Q: The target is a bacterial rhodanese domain-containing protein: MHKTISTEELKKKLDARGADFILVDVLSKEKYAARHVPGAKNIPETPDYAKTFEAALQVPKETEIAVYCSSSTCHASVRAADTLEKAGYTNVLHYKDGIAGWEQAGLAFTPAE
The starting antibody Fv is: VH: EVQLVESGGGLVQPGGSLRLSCAASGFTVSSNTMSWVRQAPGKGLEWVATIRNYGGSTYYLDSVKGRFTISRDSSKNTLYLQMNSLRAEDTAVYYCAPYPDFSYMYWGQGTLVTVSS VL: DIQMTQSPSSLSASVGDRVTITCKASQNIEFVLAWYQQKPGKAPKTLIYLAGNLQTGVPSRFSGSGSGTDFTLTISSLQPEDFATYFCLQYYSNPWTFGQGTKVEIK

Predicted structure:
Amino acid sequence: MHKTISTEELKKKLDARGADFILVDVLSKEKYAARHVPGAKNIPETPDYAKTFEAALQVPKETEIAVYCSSSTCHASVRAADTLEKAGYTNVLHYKDGIAGWEQAGLAFTPAE
Amino acid sequence: EVQLVESGGGLVQPGGSLRLSCAASGFTVSSNTMSWVRQAPGKGLEWVATIRNYGGSTYYLDSVKGRFTISRDSSKNTLYLQMNSLRAEDTAVYYCAPYPDFSYMYWGQGTLVTVSS
Amino acid sequence: DIQMTQSPSSLSASVGDRVTITCKASQNIEFVLAWYQQKPGKAPKTLIYLAGNLQTGVPSRFSGSGSGTDFTLTISSLQPEDFATYFCLQYYSNPWTFGQGTKVEIK
């Protein structure tokens, strides 16, 4: 399994507002619009995710990128992480707990409420 | 504020050459995928060439391949389009266009290239 | 090459109308499509990227939807400044291709 990031670690990175860290929500546009982790960009999983990701986000391969979906039982984010690593992204993190972990920690979503 | 300013257009005879420049401020040209897009008078938009931000791979419209060269100069923060062997059908306003992504970007105002005898 | 077909080529509408413009790709482009607005004598302006993401500074009356081959730009309540020509762009695969444009005119 790929390197993971905890809810606490993720919150710390997002609070630091570092321009070099990118959080990606791999869920559908509808689910992202309903709620997402603040600051996340939505790049939904697709059959050719490496091509779709590159088209959506023009960043260096060493960029620190975290991906997540709905919970630890959602496989879309581990598939996305796998695909990005095979495509040469060298600094991919998996936020395994996803939406469920963020909610369980009592943290706010975008949009609020 | 991001600003893109094209220059280098003008009147040229068929077979001639021009070099277009796009000077950028408020962002770094070499860190962004950049394109040239043209619009013939009274016509729609046509993609001409792209240079990728990382690796610098270039891509061209088939009808300009071998005649046009997209490039950039990081020290001047400027995108270029070298146009050789110009034809009447290359007559257009040429725009410097940023990649459509999460970044906030405007197109330049364009520079007119007229290829006429 | 991927062909982009816009519909309609032109339309007439009144201020306050809901306007819908469609763009159809000849092949699957996932959601990698942008919408542009161009006024006479002016450069194009980005409205929407990745099919549905509103560009910074674009009014919320603009929205984009669709995926695969069928895409829609909607203006929920047309304003005087919205009379312009609109273009879609697929940037999923080279060569990138624009739709032919849709001119929105005052009725």

A: Every structure and outcome here is a computed prediction, not a laboratory measurement.

Q: Numbering sequentially along the heavy (H:) and light (L:) chains, what does H:p.Phe102Leu do to binding?

A: It is predicted to impair binding severely. In CDR-H3, H:Phe102 rests against target Lys41; with leucine, no reliable binding arrangement emerges. The flat ring may cover the lysine's long side chain better than branched leucine can.

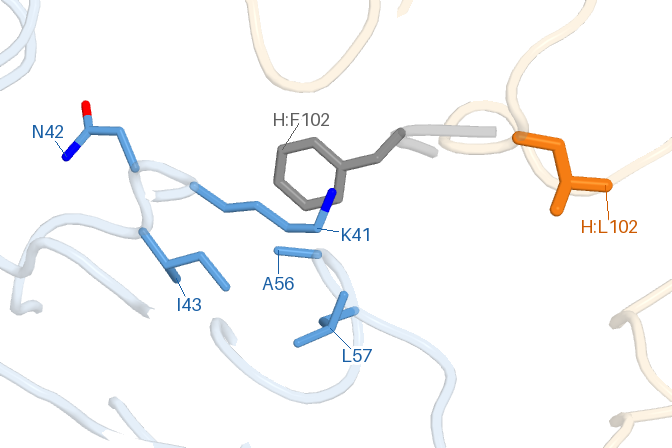
H:p.Phe102Leu is overlaid on the earlier pose, with the old side chain gray, the new one orange and target Lys41, Asn42, Ile43, Ala56 and Leu57 blue. Throughout, dashed lines are the polar contacts of just the one model drawn; a bond that most other predictions lack is treated as absent in the text.

Q: How does H:p.Asp101Tyr affect binding strength?

A: Predicted strength decreases. H:Asp101 in CDR-H3 has no consistent partner, whereas tyrosine reaches hydrophobic target Ile22, Leu57 and Val59. But the binder shifts, losing contacts between H:Tyr99 and target Ala55, L:Phe31 and target Thr46, and L:Ser93 and target Lys51. Those losses apparently outweigh the new packing.

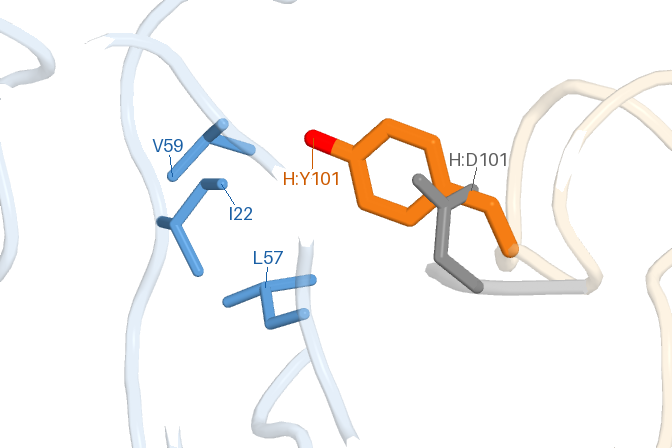
H:p.Asp101Tyr appears with target Ile22, Leu57 and Val59, the old binder overlaid on the new pose.

Q: Would H:p.Tyr54Gly make the binder better?

A: Probably not; it looks far worse. H:Tyr54 in CDR-H2 lies against target loop residues Val59 and Pro60, and with glycine the binder cannot be placed with confidence. Losing the ring likely removes important nonpolar packing.

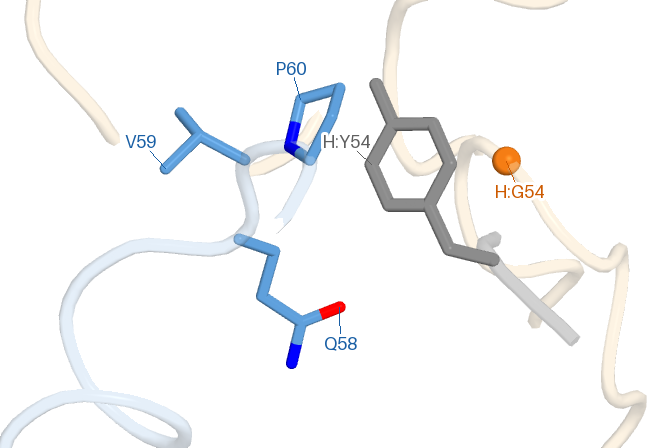
H:p.Tyr54Gly is shown beside target Gln58, Val59 and Pro60.

Q: After L:p.Ser93Pro, how well does it bind?

A: Much less well, by prediction. L:Ser93 in CDR-L3 hydrogen-bonds to target Lys51, while the proline variant finds no convincing fit. Proline lacks the hydroxyl and may also distort the loop.

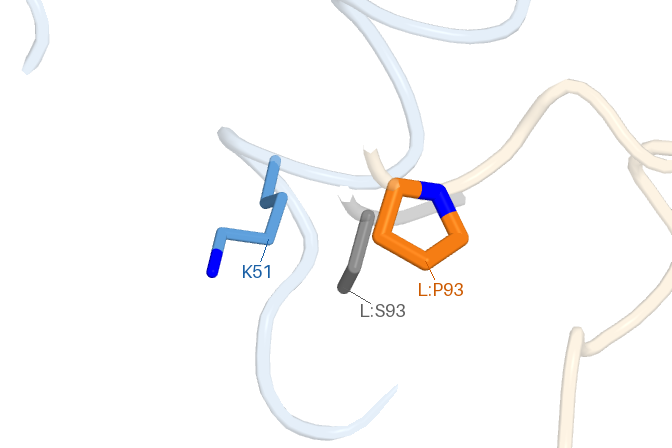
L:p.Ser93Pro is shown with target Lys51.

Q: Would H:p.Asn53His be a gain or a loss?

A: A large predicted loss. H:Asn53 in CDR-H2 hydrogen-bonds to the backbone of target Gln58, and histidine leaves the complex uncertain. Its bulkier ring may be unable to reproduce the amide's geometry.

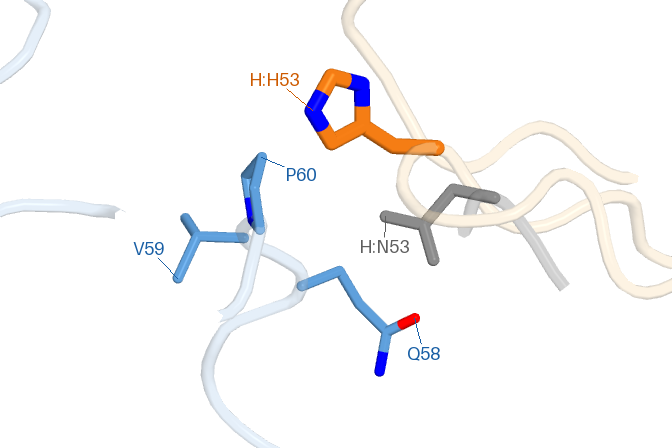
H:p.Asn53His appears beside target Gln58, Val59 and Pro60.

Q: Is L:p.Leu50Trp favourable or unfavourable?

A: Neither; it is predicted to be neutral. L:Leu50 in CDR-L2 touches target Ala56, and its backbone hydrogen-bonds to target Lys29. Tryptophan instead spreads across target Lys41, Asn42, Ile43, Ala56 and Leu57, hydrogen-bonding to that alanine's backbone. The contacts don't explain why this brings no benefit. The starting design remains the template, the best so far, on which each edit is made.

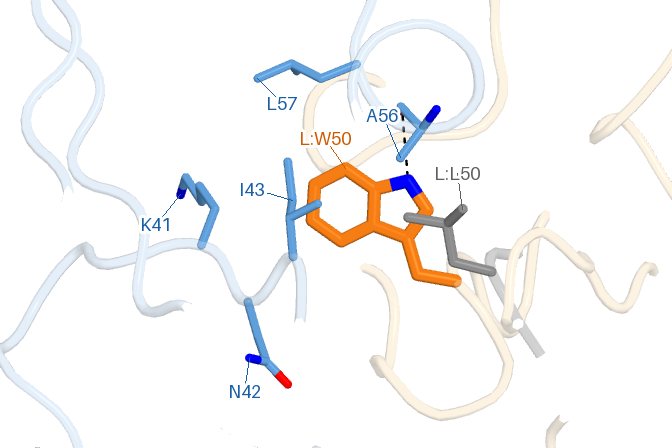
L:p.Leu50Trp is shown with target Lys41, Asn42, Ile43, Ala56 and Leu57.

Q: Explain what H:p.Phe102Asp does to binding.

A: It greatly enhances predicted binding. Ring packing against Lys41, on a target strand, gives way to a salt bridge, although L:Leu50 loses its hydrogen bond to target Lys29. Since leucine fares badly here, the benefit probably comes from complementary charge rather than smaller size. This variant becomes the template.

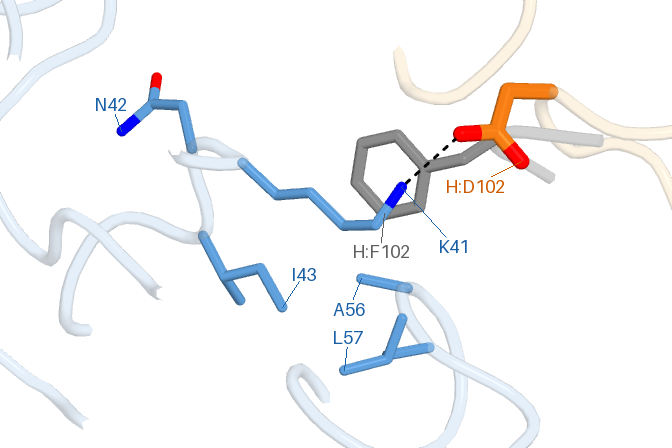
H:p.Phe102Asp appears with target Lys41, Asn42, Ile43, Ala56 and Leu57.

Q: What is the impact of L:p.Leu50Tyr on binding strength?

A: Computed strength falls sharply. Leucine touches target Ala56, but tyrosine yields no dependable pose. Bulk alone is a poor explanation, because the earlier template tolerates tryptophan, so the cause is unclear.

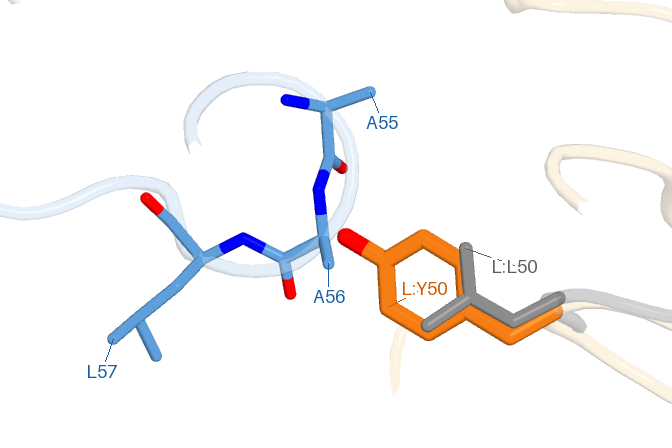
L:p.Leu50Tyr is overlaid on the earlier pose beside target Ala55, Ala56 and Leu57.

Q: Would H:p.Arg52Met improve the binder?

A: Probably not; it looks worse. H:Arg52 in CDR-H2 lies against Glu54 on a target helix and forms a salt bridge with it. Uncharged methionine only grazes target Gln58. L:Leu50 regains its bond to target Lys29, but that seems too little to replace the charge pair.

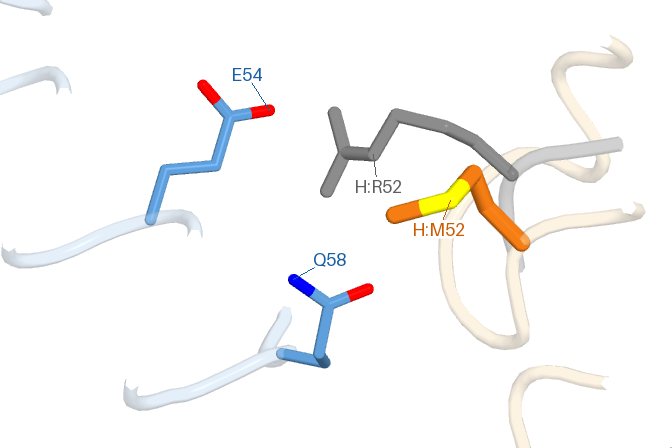
H:p.Arg52Met is shown with target Glu54 and Gln58.

Q: After H:p.Tyr54Gly on this template, how well does it bind?

A: Less well, the prediction suggests. Tyrosine covers target Gln58, Val59 and Pro60, while glycine makes no lasting contact. H:Arg52 gains a hydrogen bond to target Gln58, yet this step again points to the value of the ring.

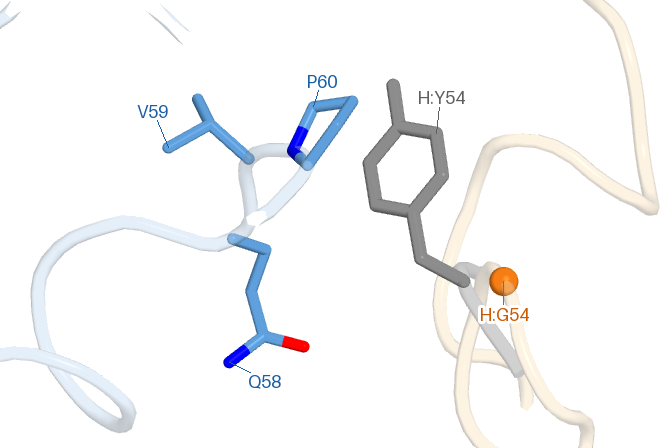
H:p.Tyr54Gly appears with target Gln58, Val59 and Pro60.

Q: Would L:p.Ser93Asp be a gain or a loss?

A: A predicted gain. The hydrogen bond to Lys51, on a target helix, becomes a salt bridge, and L:Glu30 picks up contact with target Thr52. A carboxylate plausibly suits the positive lysine better than a neutral hydroxyl does. The template now carries L:Asp93 alongside H:Asp102.

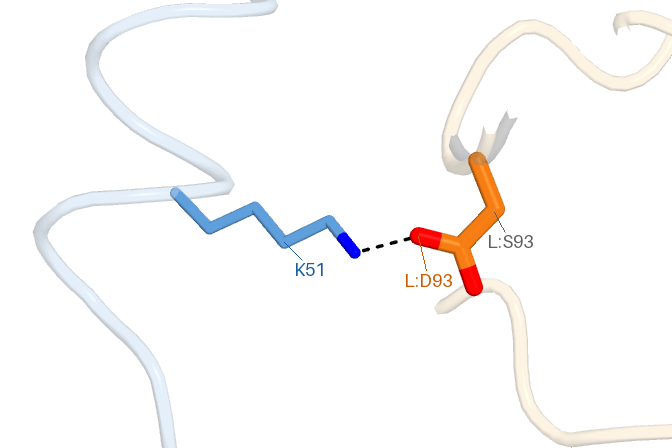
L:p.Ser93Asp is shown with target Lys51.

Q: State whether L:p.Val32Ile is favourable or unfavourable.

A: Neither; it looks neutral in the prediction. Both side chains touch target Ala55 from CDR-L1, so the extra carbon finds no new partner, and L:Glu30 loses contact with target Thr52. The template keeps valine.

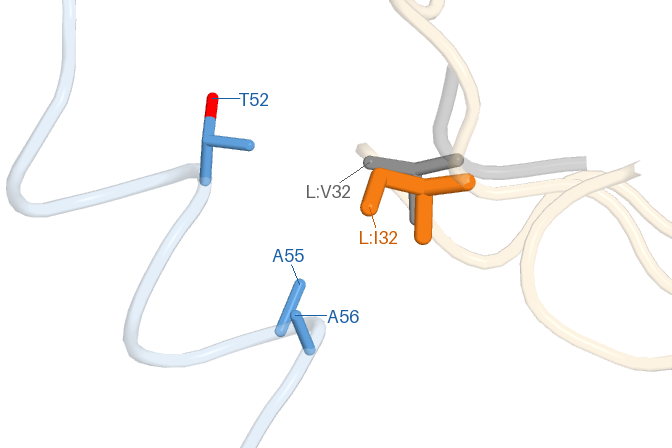
L:p.Val32Ile appears beside target Thr52, Ala55 and Ala56.

Q: What does L:p.Tyr92Phe do to binding?

A: It is expected to impair binding. L:Tyr92 in CDR-L3 touches target Lys51 and Thr52; phenylalanine keeps only the lysine, and L:Glu30 also loses that threonine. New hydrogen bonds link H:Tyr99 to target Gln58, and L:Glu30 to target Thr46 and the target Asp48 backbone, apparently without compensating. The hydroxyl may help seat the ring.

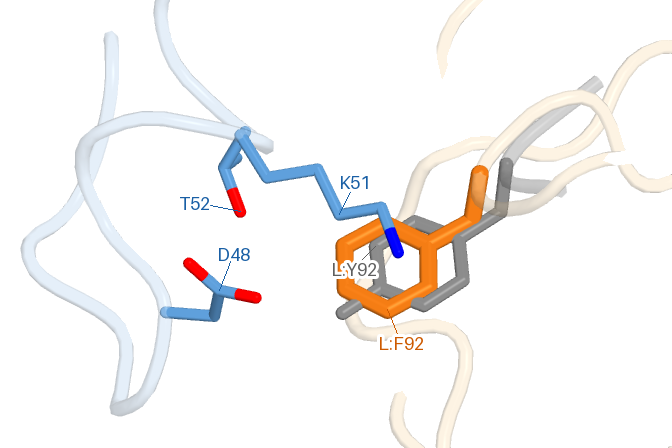
L:p.Tyr92Phe is shown with target Asp48, Lys51 and Thr52.

Q: Identify the impact of L:p.Asn53Asp on binding strength.

A: Modelled strength is essentially unaffected. L:Asn53 in CDR-L2 has no stable contact, while aspartate forms a salt bridge with target Lys29. The attraction may only offset the cost of shedding water from the charges. The template keeps asparagine.

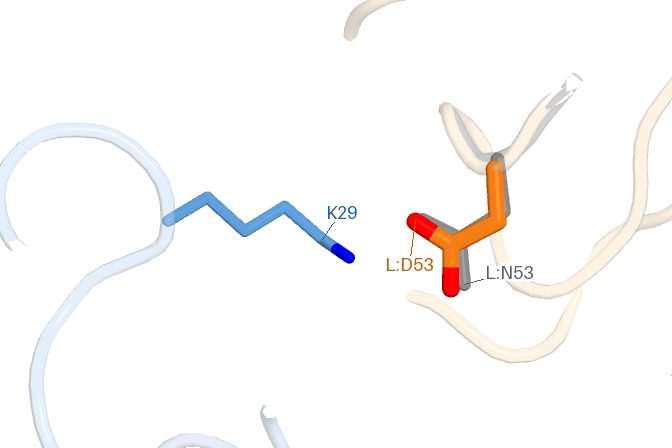
L:p.Asn53Asp appears with target Lys29.

Q: Would H:p.Asp102Phe make the binder better?

A: Probably not; it looks worse. This step trades the salt bridge with target Lys41 for the original ring packing, and L:Glu30 loses contact with target Thr52. That supports a preference for negative charge here.

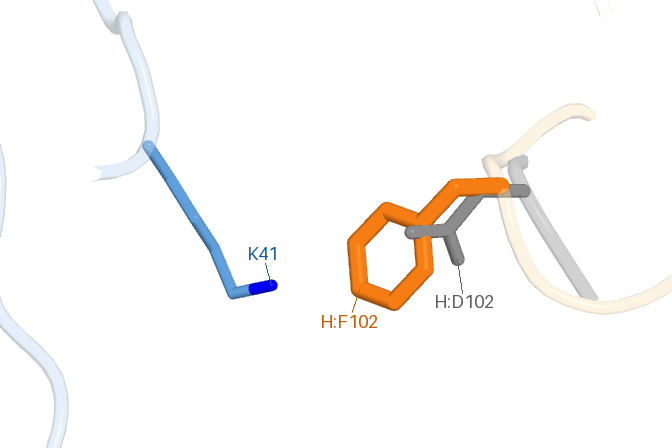
H:p.Asp102Phe is shown with target Lys41.

Q: After L:p.Phe31Ser, how well does it bind?

A: Far less well, by prediction. L:Phe31 in CDR-L1 sits against target loop residues Pro44 and Thr46, whereas serine holds no steady contact. L:Glu30 leaves target Thr46 and Thr52 for target Asp48, to which both it and L:Tyr92 hydrogen-bond. These polar contacts seem a poor substitute for aromatic packing.

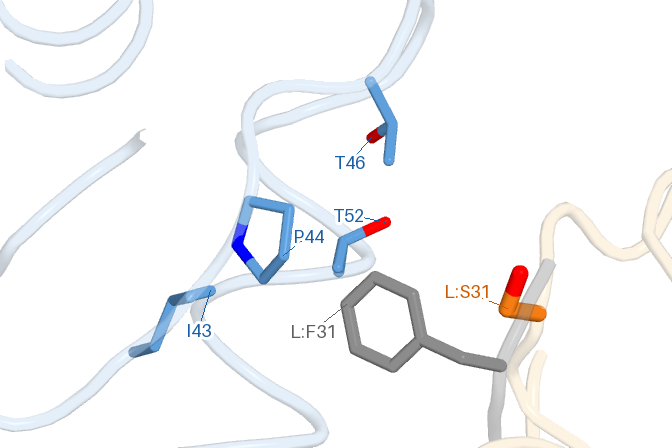
L:p.Phe31Ser appears with target Ile43, Pro44, Thr46 and Thr52.

Q: Which design comes out best overall?

A: The template carrying H:p.Phe102Asp and L:p.Ser93Asp, which has a confidently modelled interface and is predicted to bind far better than the start: VH: EVQLVESGGGLVQPGGSLRLSCAASGFTVSSNTMSWVRQAPGKGLEWVATIRNYGGSTYYLDSVKGRFTISRDSSKNTLYLQMNSLRAEDTAVYYCAPYPDDSYMYWGQGTLVTVSS VL: DIQMTQSPSSLSASVGDRVTITCKASQNIEFVLAWYQQKPGKAPKTLIYLAGNLQTGVPSRFSGSGSGTDFTLTISSLQPEDFATYFCLQYYDNPWTFGQGTKVEIK

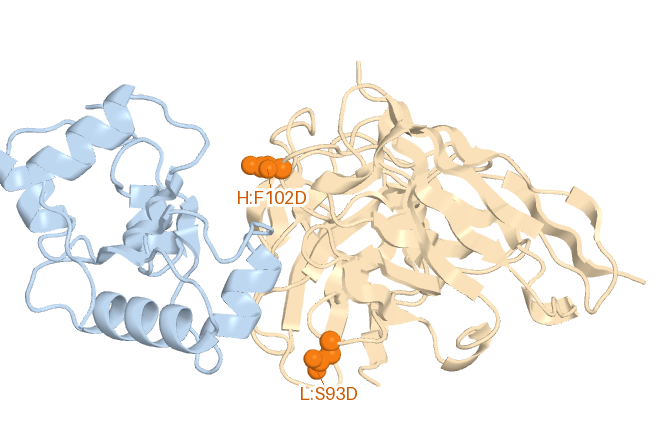
The whole final complex shows the target in pale blue, the binder in pale orange and the changed side chains as orange spheres.

Q: What does this target want from a binder?

A: The predictions favour complementary charges at specific places: H:Asp102 facing target Lys41, L:Asp93 facing target Lys51, and H:Arg52 facing target Glu54. They also favour aromatic rings, with H:Tyr54 on target Gln58 to Pro60, L:Phe31 on target Pro44 and Thr46, and L:Tyr92, hydroxyl included, on target Lys51 and Thr52. The small amide of H:Asn53 suits the target Gln58 backbone. H:Thr33 and H:Tyr99 also contribute hydrogen bonds, though no edit tests them.

They argue against stripping those rings or charges, and against leucine at H:102, proline at L:93, histidine at H:53 and tyrosine at H:101 or L:50. Extra contact alone is not enough: neither tryptophan at L:50 nor a salt bridge to target Lys29 improves predicted binding.